The target is the autoproteolytic subunit of DNA polymerase V from Enterobacteriaceae: MATFSAFENPAQDFITSRIDLNELLAPNQNSIYYFKAAGECMIEGGISEGDLLVVDSSLNPEHGCIVIAVVEAEFIVRQLHLHPVVQLTPLNVKFKPIIIANEDTLDIFGVVTFIIKSAK

The starting binder is a nanobody: QVQLQESGGGLEQAGDSLRLSCAASGLILSFPVTGWFRQAPGKEREFVAYIRSFDDETYYTNSVKGRFTISRDNAKNTVYLQMNSLKPEDTAVYYCARKNNNGPSTSEEDYDYWGQGTQVTVSS

Computed backbone of the complex, before any changes:
Amino acid sequence: MATFSAFENPAQDFITSRIDLNELLAPNQNSIYYFKAAGECMIEGGISEGDLLVVDSSLNPEHGCIVIAVVEAEFIVRQLHLHPVVQLTPLNVKFKPIIIANEDTLDIFGVVTFIIKSAK
Amino acid sequence: QVQLQESGGGLEQAGDSLRLSCAASGLILSFPVTGWFRQAPGKEREFVAYIRSFDDETYYTNSVKGRFTISRDNAKNTVYLQMNSLKPEDTAVYYCARKNNNGPSTSEEDYDYWGQGTQVTVSS
Repeated sequence: MATFSAFENPAQDFITSRIDLNELLAPNQNSIYYFKAAGECMIEGGISEGDLLVVDSSLNPEHGCIVIAVVEAEFIVRQLHLHPVVQLTPLNVKFKPIIIANEDTLDIFGVVTFIIKSAK
Repeated sequence: QVQLQESGGGLEQAGDSLRLSCAASGLILSFPVTGWFRQAPGKEREFVAYIRSFDDETYYTNSVKGRFTISRDNAKNTVYLQMNSLKPEDTAVYYCARKNNNGPSTSEEDYDYWGQGTQVTVSS
């Protein structure tokens, strides 16, 4: 497996890698991406530093999904809440949610469908 | 309420150029994939081009490759279709459409929002 890294916001968790297969595949067939989890923002949701996240970019994000969002040009992993207000919620009581103002839009890259943990 | 509005259509002569615009409003989620489709009189609506916002990947139906260019302006939340070397066969109502995810598609049933269309007429 080829591994790529994407750096996240240093004040919170970050995703350090993304596997991009676009050069190897037709564009319409390349909806699955792999991200390497970083930081502690999702630890209470079972996502630890170094876990591999399988992300499906072809799924419509819904309330309660774990998503990869783009905030300030960085990929972050959060739980999406669409009501009562739109927010990106960490699954760690130590961290604050990101509230999306009504006049703003939220950029969702894709929906996390699997968390793959190394047993070591 | 999500609204897509096409503009820029009109009457042109073969060989001329025209730029269509698709402006979006009322979105909570950004435009990850935007497509252009067209429908000639008496025909089924057909795919023309798409652009995927996260990497600007583009794809074109064969009949427009090299003549049409799809692009976007993030600051204006607008997608453009630059149509060069127009042919009478390009005469159609042009629709923009948007998906709520980053899965690109050439199938109209996979698109979630549609504009009302703008007429392009190319005389010989």

The site includes the target's strand residues Tyr33 and Phe109 and its loops around Ser57 to Pro61, Val86 and Leu106. At the start, the binder's CDR1 lies against Pro61, Val86 and Leu106, its CDR2 against Tyr33 and Phe109, and its CDR3 along Ser57 to Asn60. Numbering is sequential along each chain, with no antibody scheme, and every change is to the binder. All structures and outcomes here are computed, and none has been measured.

Binder Asn100, in CDR3, grazes the target's Asn60 and Pro61. Is the N100T variant predicted to bind more tightly or more loosely than the starting design?

More loosely, with no reliable pose. Threonine branches close to the backbone and may suit this loop poorly, though such light contacts explain little.

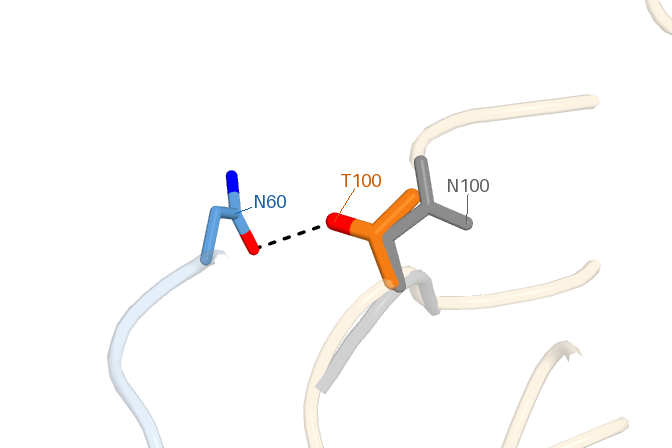
N100T near target Asn60, with the old side chain gray, the new one orange and the target's residues blue. Here and below, any dashes link polar atoms that lie close in one sampled model; the text goes by what most predictions agree on, which may be fewer bonds.

Binder Arg52, in CDR2, brushes the target's Asn30 and Tyr33. Is predicted binding enhanced by R52Y?

No, it is greatly diminished, and the placement becomes uncertain. A rigid ring may be unable to replace arginine's long, flexible, charged side chain.

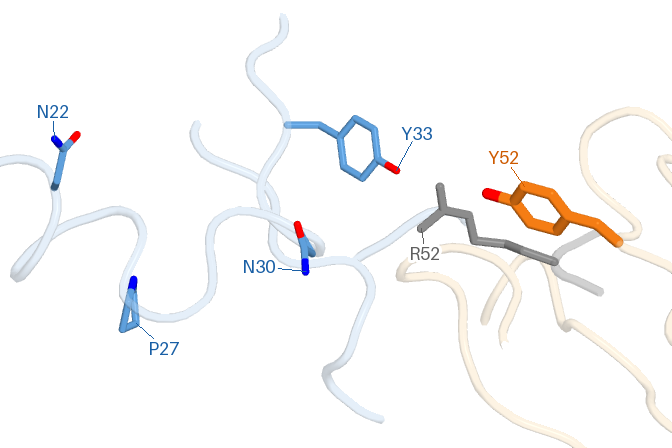
R52Y with target Asn22, Pro27, Asn30 and Tyr33.

Binder Tyr50, also in CDR2, has no steady contact with the target. Should someone ordering the Y50D variant expect better or worse binding?

Neither, as the prediction is about the same. Aspartate makes no lasting contact either. Elsewhere, binder Asn100 settles against target Asn60, while binder Ile28 loses its backbone hydrogen bond to target Leu106.

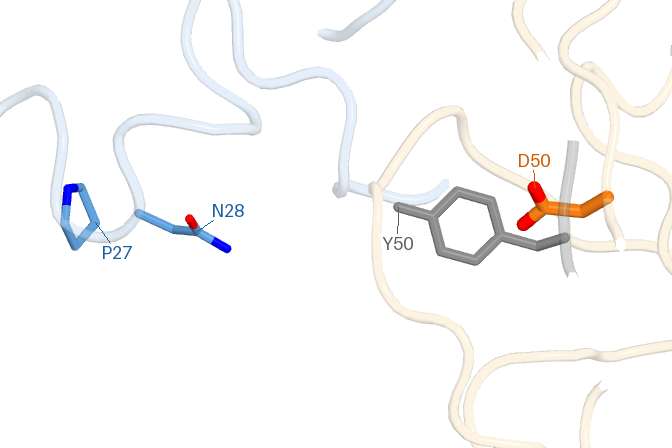
Y50D with target Pro27 and Asn28.

Would Y50F, which removes only the hydroxyl from that same unengaged tyrosine, be a step backward?

No, in the prediction it is more like standing still. Phenylalanine stays clear of the target, and binder Asn100 again meets target Asn60. Position 50 seems to matter little to this interface.

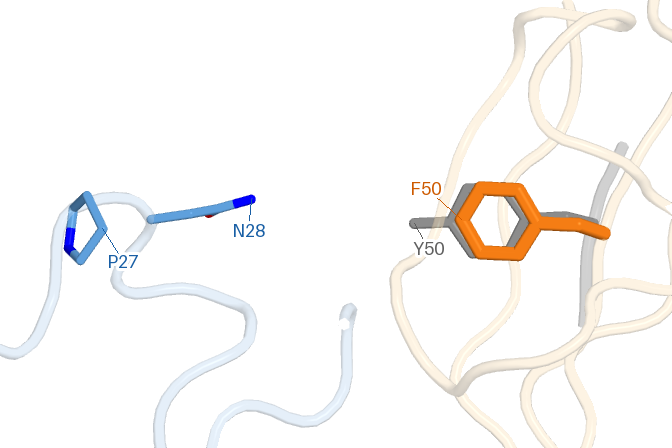
Y50F with target Pro27 and Asn28.

Imagine a variant carrying I28T/N100R/G103N/Y111F. Binder Ile28 rests on target Val86 and shares a backbone hydrogen bond with target Leu106. In CDR3, Asn100 grazes target Asn60 and Pro61, Gly103 bonds to the backbone of target Ser57, and Tyr111 has no steady partner. How would its affinity compare?

Predicted affinity is higher, and this becomes the running best. The pose shifts, and the binder's new Arg100 lies against target Asn60 and forms a salt bridge with target Glu62. Asn103 keeps the backbone bond and adds contact with target Ser58. Thr28 retains target Val86 but loses its backbone bond, and Phe111 remains unengaged. The charge pair is a plausible source of the gain, but this variant cannot separate the four changes.

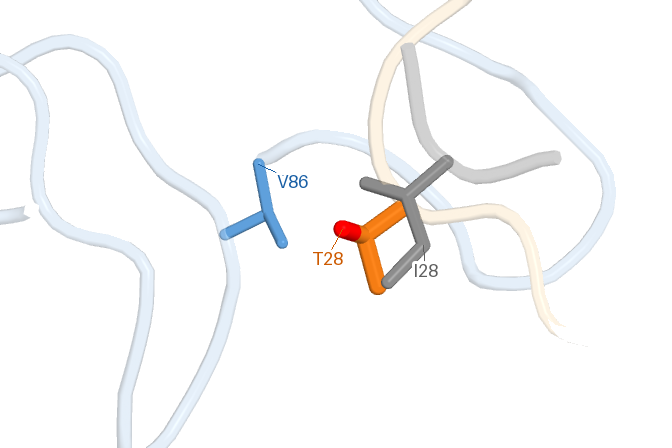
I28T beside target Val86.

Binder Thr28 now sits on target Val86, and binder Phe54 on target Val70 and Phe109. In CDR3, Asn102 bonds to the backbone of target Ser57, and Asp112 skims target Asn60. Is T28V/F54L/N102I/D112G predicted to bind more tightly or more loosely than the running best?

Far more loosely, and no dependable pose emerges. Losing an aromatic ring on a hydrophobic patch could be costly, as could putting a branched residue where the backbones meet. No one change can be blamed.

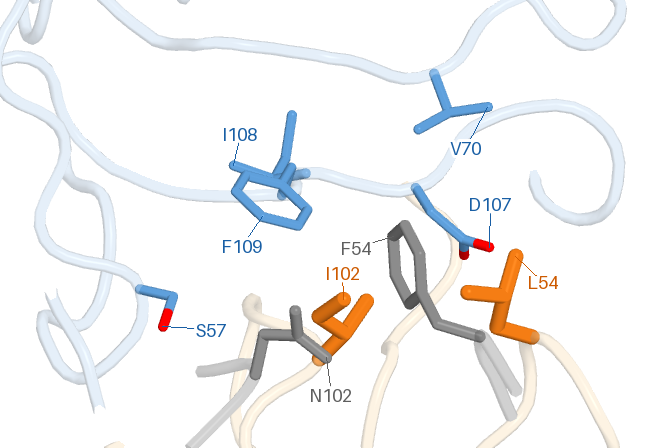
N102I and F54L with target Ser57, Val70, Asp107, Ile108 and Phe109.

Is predicted binding enhanced by L29D/F54W/R100Q/N101F? Binder Leu29 nestles against target Pro61, Leu82 and Leu106, Phe54 covers target Val70 and Phe109, and Arg100 pairs with target Glu62. Binder Asn101 lies along target Ser58 and Leu59, hydrogen-bonding to Asn60 and the Ser58 backbone.

No, it is sharply diminished, with no trustworthy pose. The variant puts a charge into a hydrophobic contact, enlarges a ring, removes the positive partner of target Glu62 and replaces a hydrogen-bonding amide. Any of these could be responsible.

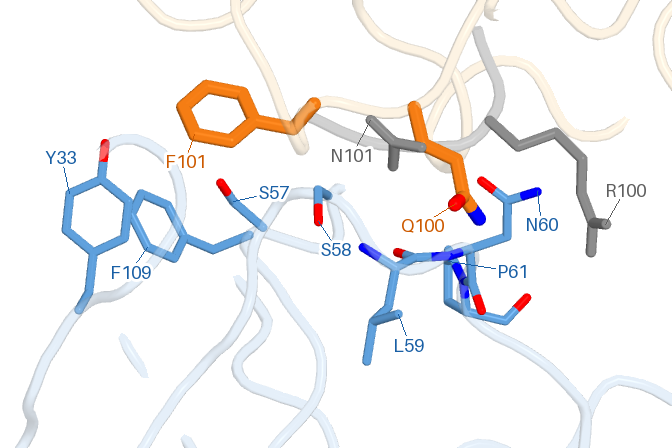
N101F and R100Q, laid onto the earlier design's pose, with target Tyr33, Ser57 to Pro61 and Phe109.

Binder Asn103 touches target Ser58 and bonds to the backbone of target Ser57. Would an order for the N103H variant be expected to deliver better or worse binding?

Better, by the prediction, so the change is carried forward. Histidine preserves those contacts and also reaches the target's helical Asn30 and Ser31. Its larger, polar ring probably covers more of this polar surface.

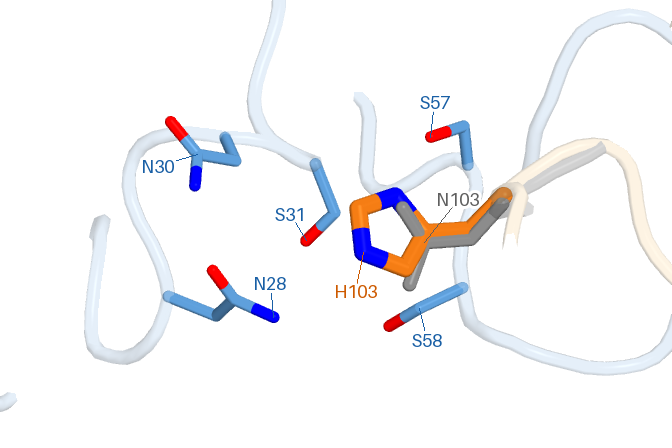
N103H among target Asn28, Asn30, Ser31, Ser57 and Ser58.

Binder Leu27, in CDR1, makes only glancing contact with target Asp104 and Thr105. Would L27S be a step backward?

No, it is a predicted step forward and joins the running best. Serine itself just brushes target Thr105, but other contacts move. Binder Thr28 gains target Ile100, binder Arg100 hydrogen-bonds to the backbone of target Pro61, and binder Leu29 leaves that proline. The benefit may be indirect, with a small polar residue letting the loop settle differently.

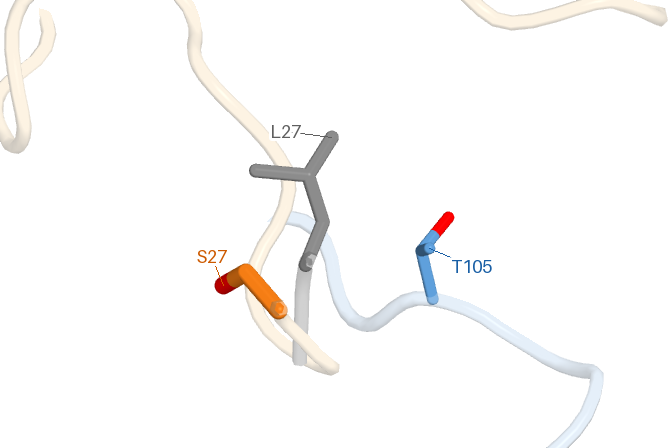
L27S beside target Thr105.

Imagine a variant that differs from the running best only by T28Q. Binder Thr28 at this point lies against target Val86 and Ile100 and again has a backbone bond to target Leu106. How would affinity compare?

Computed affinity is higher, making this the running best. Glutamine holds on to target Val86 and Leu106 and adds hydrogen bonds to the backbone of target Ile100 and Ala101. Its length likely lets the stem rest on the valine while the amide reaches the loop beyond.

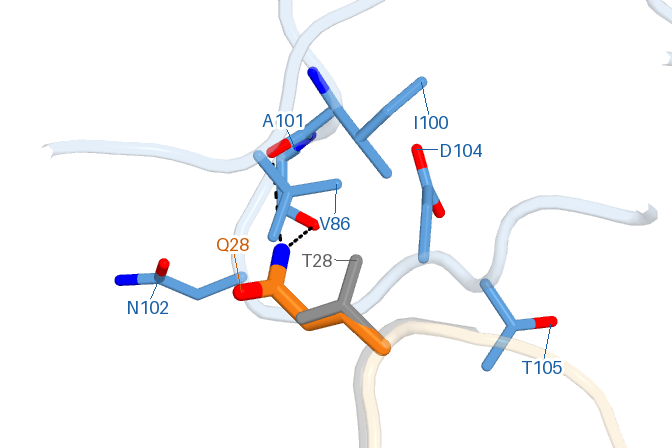
T28Q with target Val86, Ile100, Ala101, Asn102, Asp104 and Thr105.

Binder Arg100 engages target Asn60, the Pro61 backbone and, through its salt bridge, Glu62. Is R100D predicted to bind more tightly or more loosely?

Much more loosely, without a credible pose. Aspartate is short and negative, so it would forfeit the salt bridge and probably repel the glutamate.

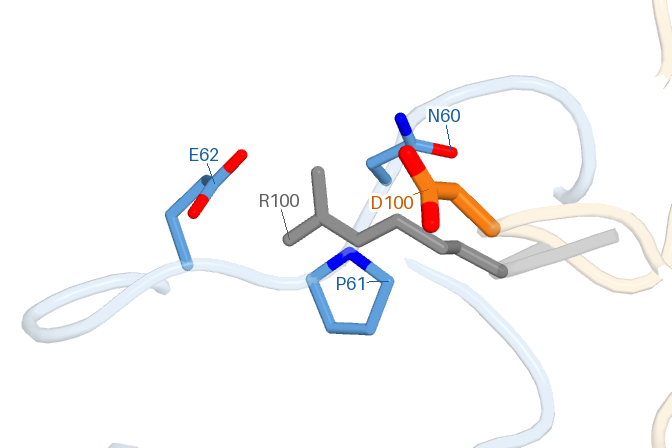
R100D, laid onto the earlier design's pose, with target Asn60, Pro61 and Glu62.

Binder Ser30 pairs its backbone with that of target Leu106, and makes further hydrogen bonds to that backbone and to target Asp107, which it lies against. Is predicted binding enhanced by S30A?

No, it is essentially unaltered, and serine stays. Alanine keeps the backbone pairing and the packing against target Asp107 but gives up the other bonds. The hydroxyl apparently adds little.

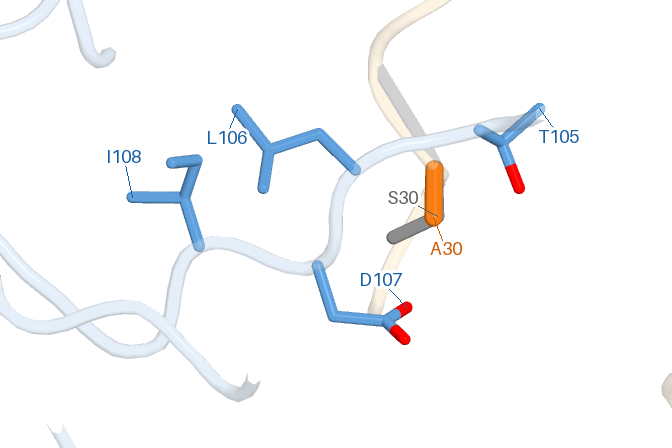
S30A with target Thr105, Leu106, Asp107 and Ile108.

The R100Y variant replaces the binder arginine that engages target Asn60, Pro61 and Glu62. Should someone ordering it expect better or worse binding?

Worse, as predicted binding drops. Tyrosine still lies against target Asn60, and binder Asp112 gains a hydrogen bond to that residue, but the links to target Pro61 and Glu62 disappear. Bulk alone seems not to replace arginine's charge and hydrogen bonding.

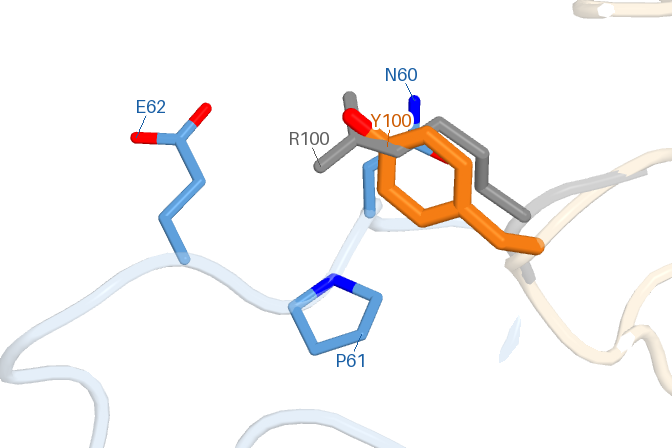
R100Y with target Asn60, Pro61 and Glu62.

Would S30A/R52P/N101G/N102S be a step backward? Binder Ser30 bonds to target Leu106 and Asp107, and binder Arg52 now hydrogen-bonds to target Tyr33. In CDR3, Asn101 holds target Ser58 to Asn60, while Asn102 links the backbones of target Ser57 and Phe109.

Yes, predicted binding worsens greatly and the pose is uncertain. Since S30A alone was neutral, suspicion falls on the other three. Proline could distort CDR2, and the smaller CDR3 residues would lose side-chain contacts, but their shares are unknown.

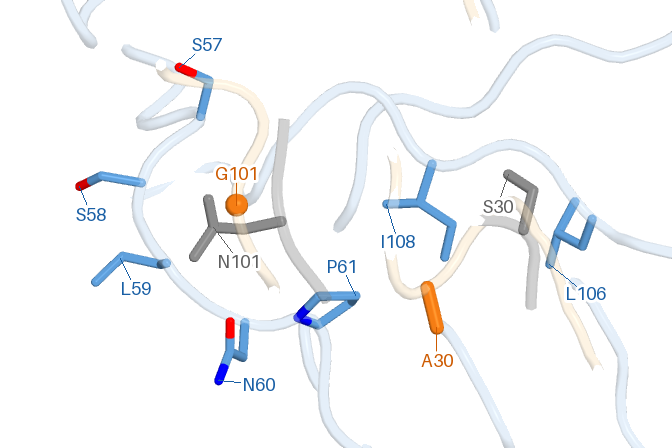
S30A and N101G, laid onto the earlier design's pose, with target Ser57 to Pro61, Leu106 and Ile108.

Imagine a variant that differs only by R52G, at the binder arginine bonded to target Tyr33. How would its affinity compare?

Predicted affinity is far lower, with no convincing placement. Both tyrosine and glycine fare badly here, which suggests a need for arginine's particular reach and chemistry. The visible contact is modest for so large an effect, so the residue may also support the binder's loops.

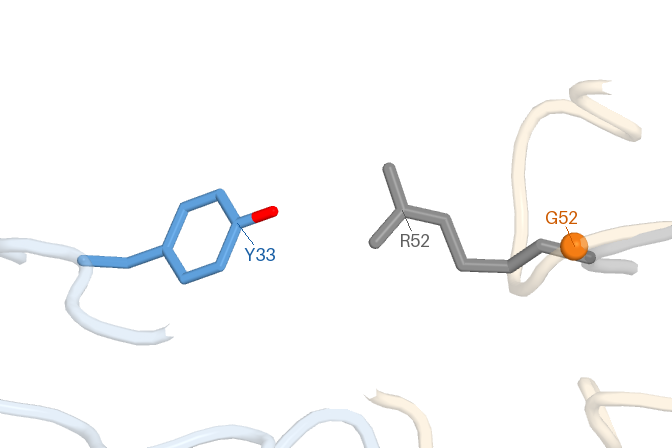
R52G, laid onto the earlier design's pose, beside target Tyr33.

The best design overall carries L27S/I28Q/N100R/G103H/Y111F relative to the start. It is predicted to bind far better, with a confidently modelled interface.

Its sequence is: QVQLQESGGGLEQAGDSLRLSCAASGSQLSFPVTGWFRQAPGKEREFVAYIRSFDDETYYTNSVKGRFTISRDNAKNTVYLQMNSLKPEDTAVYYCARKRNNHPSTSEEDFDYWGQGTQVTVSS

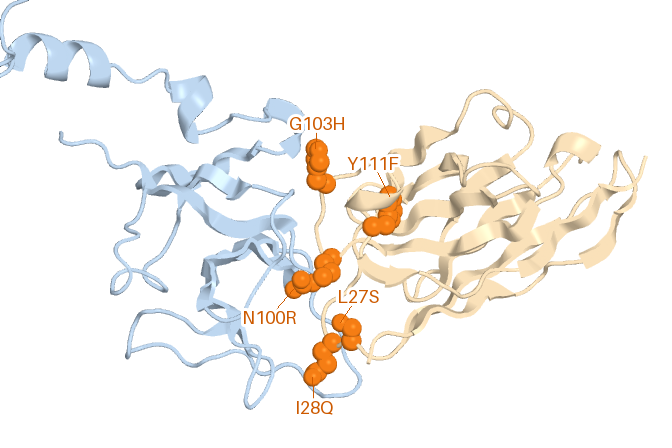
The final complex, with the target pale blue, the binder pale orange and side chains that differ from the start as orange spheres.

Against this target, the predictions favor a binder that hydrogen-bonds to exposed backbone and places a positive charge beside Glu62. In CDR3, that means arginine at position 100 and histidine at 103, reaching target Asn30 and Ser31. In CDR2, they favor arginine at 52, facing target Tyr33. In CDR1, they favor a small polar serine at 27 and glutamine at 28 to reach the backbone of target Ile100 and Ala101. Position 30 pairs with target Leu106 and accepts serine or alanine, while position 50 tolerates both replacements tried.

The binder's hydrophobic Leu29 and Phe54 and its hydrogen-bonding Asn101 and Asn102 also carry the modelled interface. They look worth keeping, although they were only ever changed in groups. The predictions argue most strongly against a negative charge at binder position 100 and against replacing binder Arg52, and they also disfavor threonine or tyrosine at 100.